Student: What is the starting design, and how does it sit?

Tutor: It is a nanobody against a putative pterin-4-alpha-carbinolamine dehydratase from Sphingomonadales. None of these binders has been made or tested; all structures and binding effects are predictions.

Student: Here are the sequences, numbered sequentially along each chain.

Target: MVERLSELDRDEALDGLTEWDWDESRDAISRRFVFADFNEAFGFMTRVALLAEKADHHPEWSNVWNRVDIVLTTHDAGGLSARDIDMAEAIDALVG

Starting binder: QVQLVESGGGVVQTGDSLMLSCTVSGHTLSTLHAGWFRQTPRKQREFVAAILKRGDETIYGNSVKGRFTVSRDNAKNMVYLRMNSLKPEDTAVYFCAVRTSGVGPLQSPRAFDYWGQGTQVTVSS

Predicted structure:
């Protein structure tokens, strides 16, 4: 069972995720990644897909050419949960 | 020996424009992706802009989009950053960077393997 983060815990977690934008209306975070070409973008998406499957927590995302847009939220929690924070950190570690 | 040297920094006032230049030596700029980053004492390097070797596609950080323009002159082996409508928040050391090899998102400093020493831009209110 996954619970929505408290306002305090959310704010503390977001302080560590400076590249992610918080959308208050959805209680979701998002980040856009821009690569040199499609090969790089797709390779990154493949690595994110493996992370998502291992964690059993999958992003909302889209790809247009060299851009990947990722949105994280937890539907069952009605907003951000620790699973979203953990995934954001894992994704950030992929790109440095 | 790839070397990058930034110039054009200085002290300006809110609303002013400034153009930074980056001279690239030791490699052919037309074969490289290039970027601009900035840093204040309290923060990590922030992405400002990048220009890709393919088609000269440009990318901007959200805080500068619409105000800054990155460009290059391959014949002179130079990268430029034109900064319009400057704000006090734009005060930082600005770094030019290029990527000769590797992969990664062009908003990340880790995607670039050669860096200049930086030039200070200070915007007074």

Tutor: The binder's CDR3 lies along a target strand. Its L106 and Q107 hydrogen-bond to the target backbone at R32 and V34, P105 rests against target F33, F35 and V95, and R99 forms a salt bridge with target E40. In CDR2, I59 touches target V34 and E57 bonds to target N66.

Student: What does the binder mutant L106F/Q107W do?

Tutor: It is predicted to bind more weakly. Both aromatic rings find packing, but the hydrogen bonds to target R32 and V34 disappear. Tryptophan lacks glutamine's amide, and the added bulk may disturb the backbone pairing.

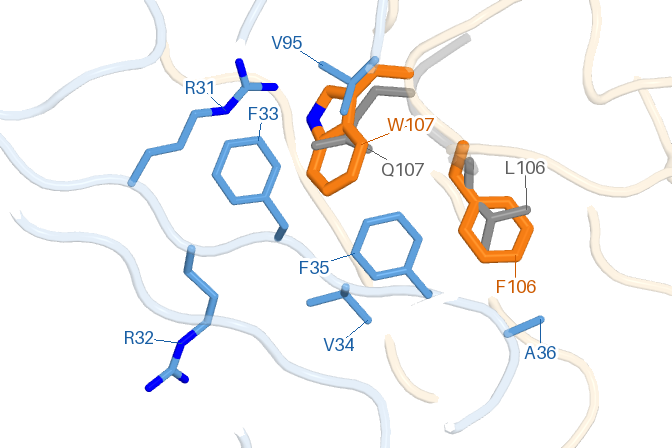
L106F/Q107W near target R32 to A36, with the old binder laid onto the new pose: old side chains gray, new ones orange, target residues blue. Throughout, dashed lines are the polar contacts of just the one model drawn; the text goes by what most predictions agree on, which may be fewer bonds.

Student: And L52V/G104N?

Tutor: The predicted effect is strongly negative, and no reliable pose emerges. L52, in CDR2, had touched target A36, and G104's backbone had bonded to target E40. The loop may need glycine's flexibility, but either mutation could be responsible.

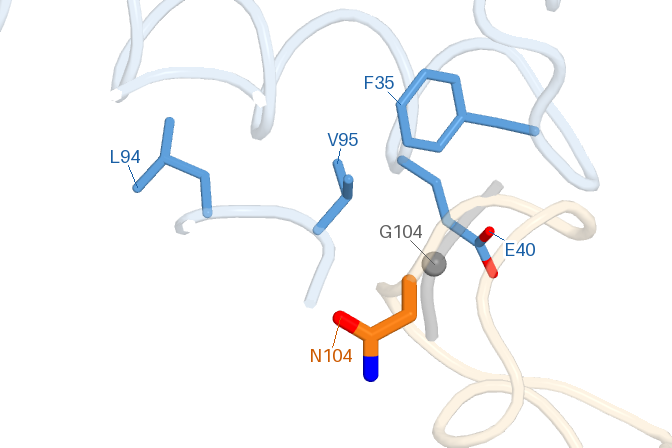
G104N near target F35, E40, L94 and V95.

Student: What about R99G?

Tutor: It is predicted to improve binding, so it becomes the running best. The salt bridge to target E40 goes, while binder framework residue N62 gains hydrogen bonds to target T18 and E19. Removing the long arginine may let the binder settle differently.

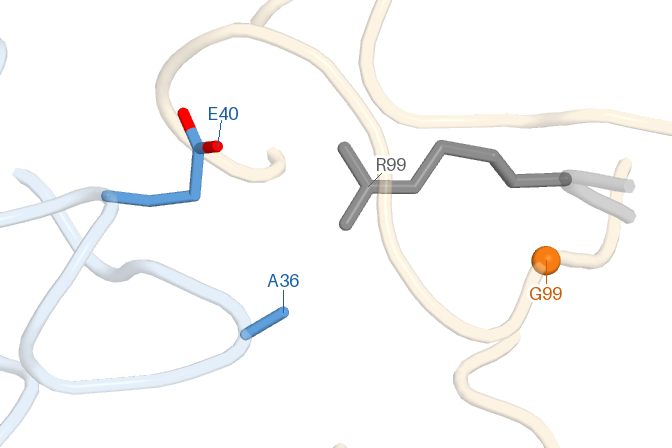
R99G near target A36 and E40.

Student: How does P105L/R110V fare?

Tutor: It is predicted to be very damaging. Leucine keeps proline's hydrophobic partners but lacks its backbone-restraining ring. Valine cannot make the hydrogen bond R110 now has with target L94's backbone, and the binder's N62 bonds vanish too. The two mutations' effects cannot be separated.

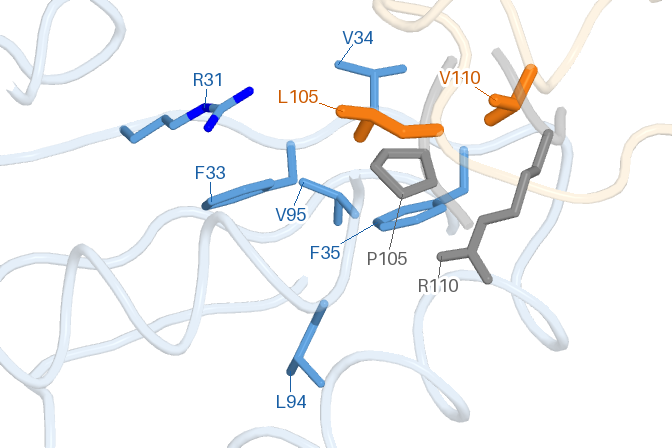
P105L/R110V near target F33, F35, L94 and V95.

Student: What happens with I59V/V103G?

Tutor: This mutant is predicted to bind more tightly and is carried forward. The smaller V59 still packs against target V34, and position 103 only grazes target E40 before and after. Binder G104 even loses its bond to E40, so the contacts don't explain the gain.

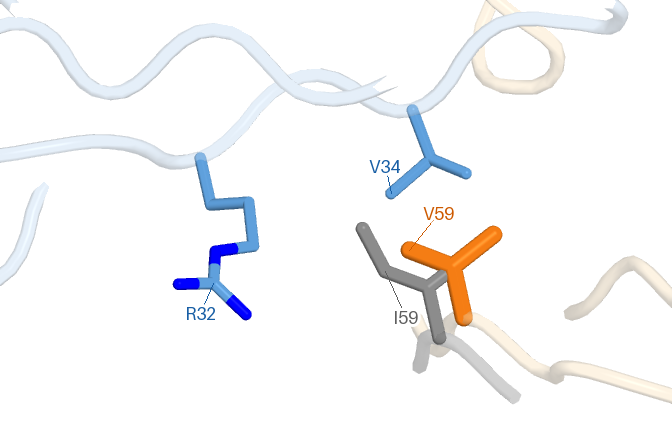
I59V near target R32 and V34.

Student: And P105I alone?

Tutor: It is predicted to impair binding severely. Isoleucine still touches target F33, F35 and V95, but binder Q107 loses its bond to target V34, and S108 its packing on V95. Proline's ring probably holds the neighboring residues in place.

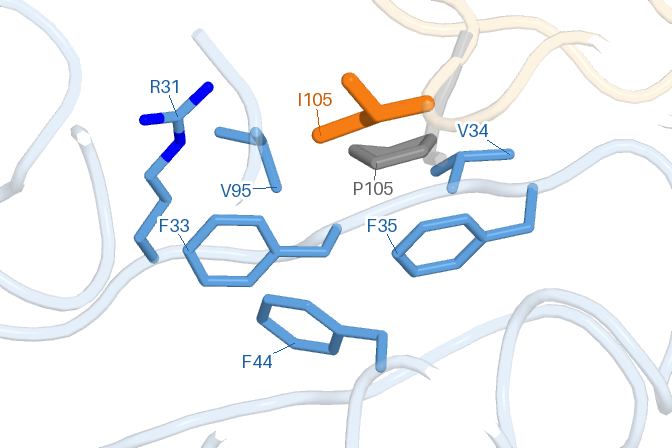
P105I near target F33, F35, F44 and V95.

Student: What about L52I/V59L?

Tutor: The predicted effect is negative. L59 keeps the contact with target V34, but I52 only brushes it where L52 now packs, and binder E57 loses its bond to target N66. CDR2 may be sensitive to side-chain shape as well as hydrophobicity.

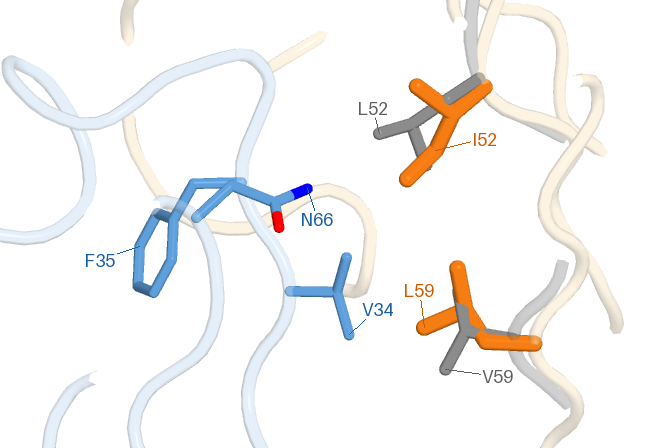
L52I/V59L near target V34, F35 and N66.

Student: How about S101G/R110H?

Tutor: The pair is predicted to be advantageous, making it the running best. S101 had no stable contact, and glycine merely skims target A36 and E40. Histidine gives up arginine's bonds to the backbone of target L94 and V95. Yet binder H33, P105 and P109 gain packing on target A36, F44 and G96 respectively, suggesting a closer fit that neither mutation can claim alone.

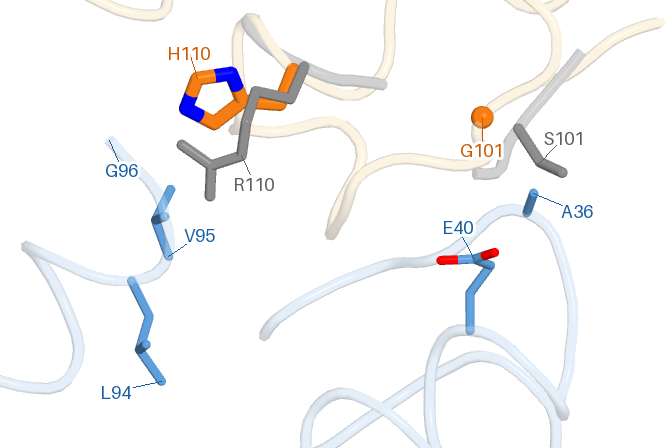
S101G/R110H near target A36, E40, V95 and G96.

Student: What does V59D/G103D do?

Tutor: It is predicted to bind far more weakly. Contacts change little, though binder P109 leaves target G96. Charge is a plausible cause: D59 lies against the target's hydrophobic V34, and D103 near its acidic E40.

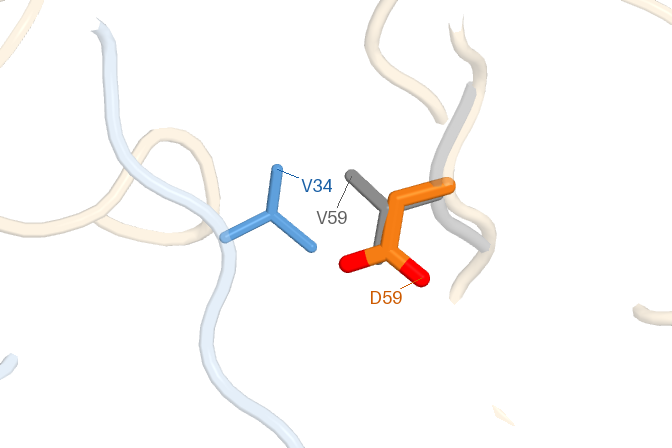
V59D beside target V34.

Student: And V59I/P105I?

Tutor: The predicted effect is strongly negative. Position 59 regains its original residue and still touches target V34. I105 loses proline's packing on target F33 and F44, and binder Q107 and E57 each lose a hydrogen bond. Given its earlier result, P105I is the likelier cause.

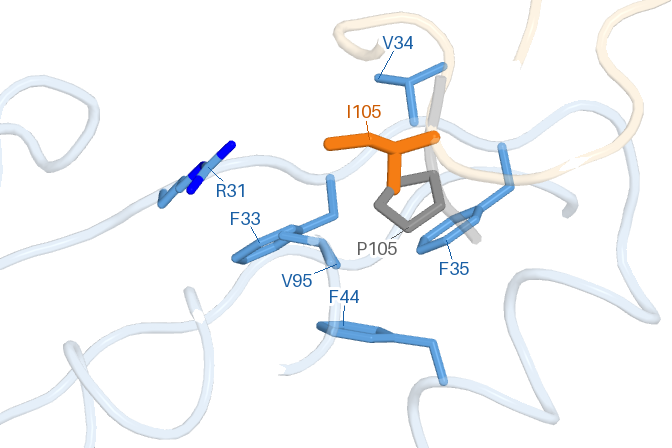
P105I near target F33, F35, F44 and V95.

Student: What about L52P/L106G?

Tutor: This is predicted to be very damaging, leaving no dependable pose. L52 had only light contacts, whereas L106 paired its backbone with target V34. Glycine could loosen that pairing, and proline could distort CDR2.

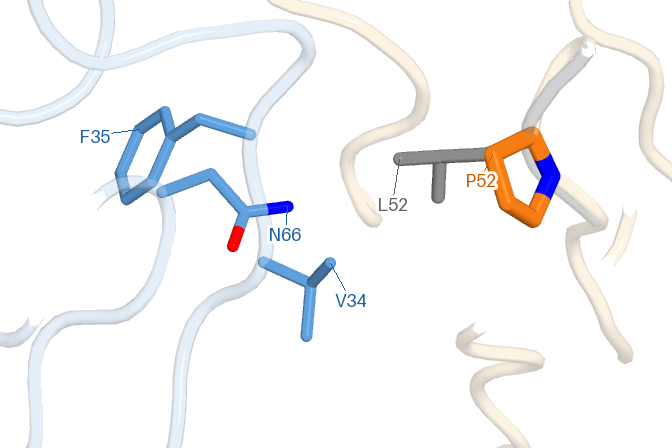
L52P, laid onto the earlier pose, near target V34, F35 and N66.

Student: How does S108F fare?

Tutor: It is predicted to impair binding. The ring reaches target R31, F33, V95 and G96, but serine's hydrogen bond to V95's backbone is gone. Binder P105 and P109 also lose contact with target F44 and G96, so the bulk may displace the loop.

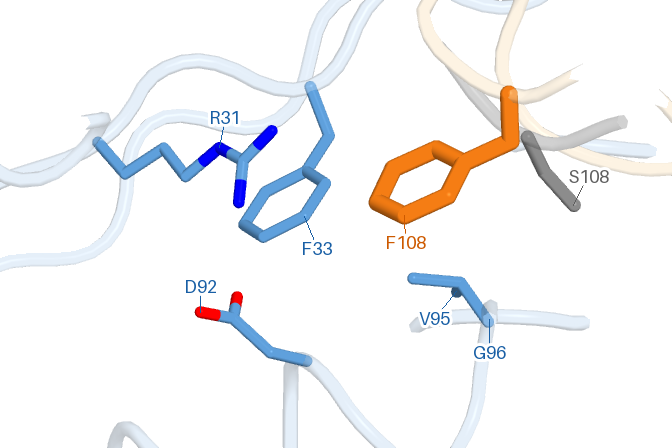
S108F near target R31, F33, V95 and G96.

Student: And P105I alone, on the current running best?

Tutor: Binding is predicted to be much weaker. Isoleucine keeps target F33, F35 and V95 but misses F44, while binder S108 loses its hold on V95 and E57 its bond to target N66. Again, hydrophobic bulk seems unable to replace proline's geometry.

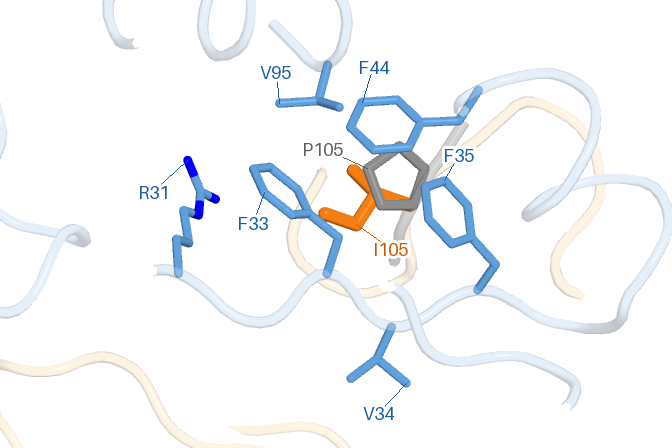
P105I beside target F33, F35, F44 and V95.

Student: What happens with S108V/P109Y?

Tutor: The predicted effect is severely negative, without a trustworthy pose. Valine lacks the hydroxyl suited to bonding with target V95, and tyrosine replaces a compact proline resting on target G96. Either could unseat the loop.

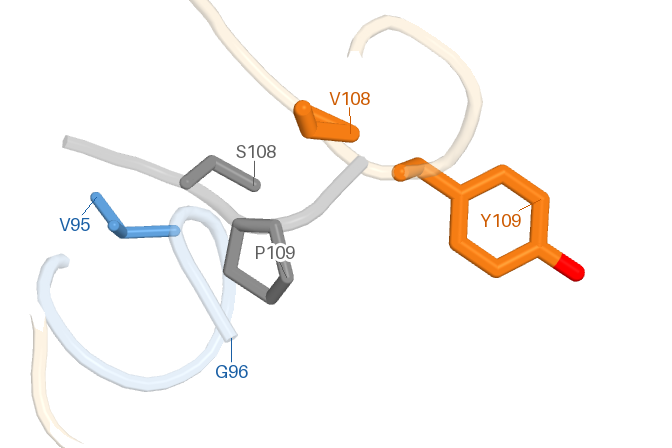
S108V/P109Y, laid onto the earlier pose, near target V95 and G96.

Student: How about G104Y/S108G?

Tutor: It is predicted to impair binding greatly. Tyrosine adds only glancing contacts with target R47 and L94, while G108 loses serine's bond and packing with target V95. The added contacts apparently do not compensate.

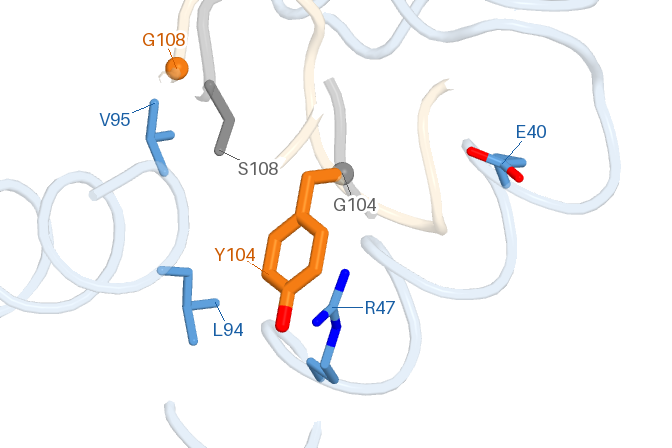
G104Y/S108G near target E40, R47, L94 and V95.

Student: And L106P/P109G?

Tutor: This mutant is predicted to be highly damaging, and its pose is unresolved. Proline has no backbone NH, which could break position 106's pairing with target V34. Glycine also removes the ring that lay against target G96.

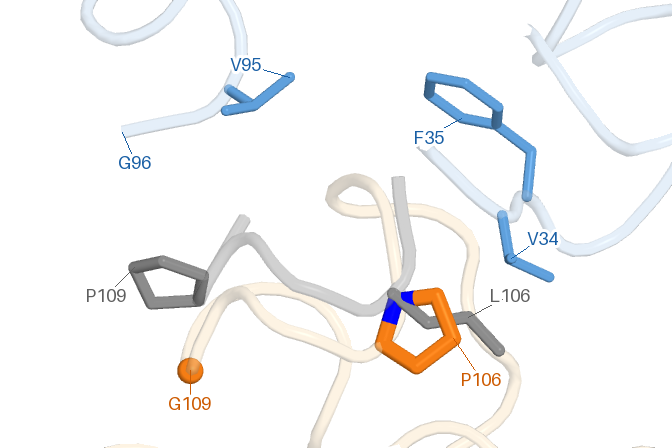
L106P/P109G near target V34, F35, V95 and G96.

Student: What does G102E/G104S do?

Tutor: It is predicted to bind more weakly. Both positions still graze target E40, but binder P105 and P109 lose their packing on target F44 and G96. Glutamate may be repelled by E40, or the loop may need its glycines to bend.

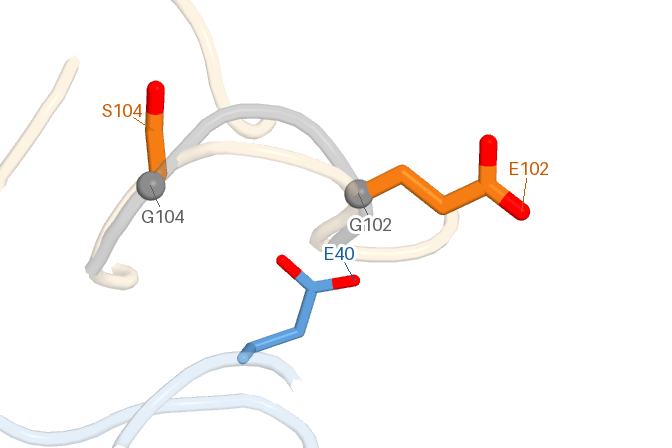
G102E/G104S near target E40.

Student: What about P105I/S108F?

Tutor: The predicted effect is strongly negative, with no credible pose. The pair removes both the proline against the target's phenylalanines and the serine bonded to target V95. Each mutation was also unfavorable alone.

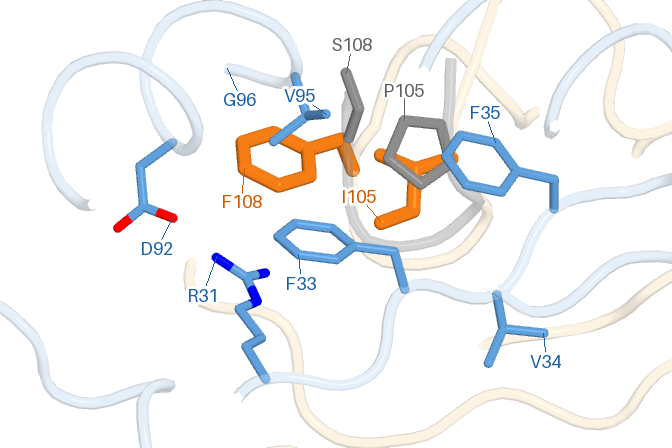
P105I/S108F near target R31, F33, F35 and V95.

Student: Which design is best overall?

Tutor: The one carrying I59V/R99G/S101G/V103G/R110H. It has a confidently modelled interface and is predicted to bind far more tightly than the start.

Best design: QVQLVESGGGVVQTGDSLMLSCTVSGHTLSTLHAGWFRQTPRKQREFVAAILKRGDETVYGNSVKGRFTVSRDNAKNMVYLRMNSLKPEDTAVYFCAVGTGGGGPLQSPHAFDYWGQGTQVTVSS

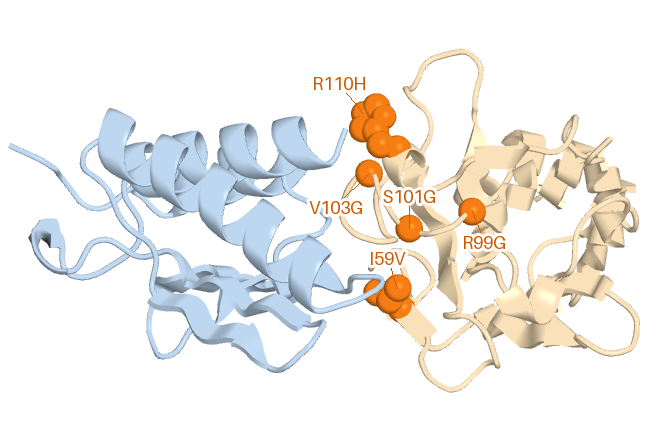
The whole final complex, with the target pale blue, the binder pale orange and side chains that differ from the start as orange spheres.

Student: So what does this target want from a binder?

Tutor: The predictions favor a CDR3 that follows the target's exposed backbone. That means proline at 105 against target F33, F35, F44 and V95, leucine at 106 pairing with V34, and glutamine at 107 bonding to R32 and V34. A small hydrogen-bonding serine at 108 and proline at 109 meet target V95 and G96. Outside CDR3, a modest hydrophobic residue at 59 covers target V34, while E57 engages target N66 and R67, and N62 engages T18, E19 and D21.

The predictions also favor glycines early in CDR3, even at the cost of a salt bridge, though only R99G was isolated. They disfavor replacing P105, trading hydrogen bonds for aromatic bulk and, more tentatively, replacing G104 or putting acids beside target V34 and E40.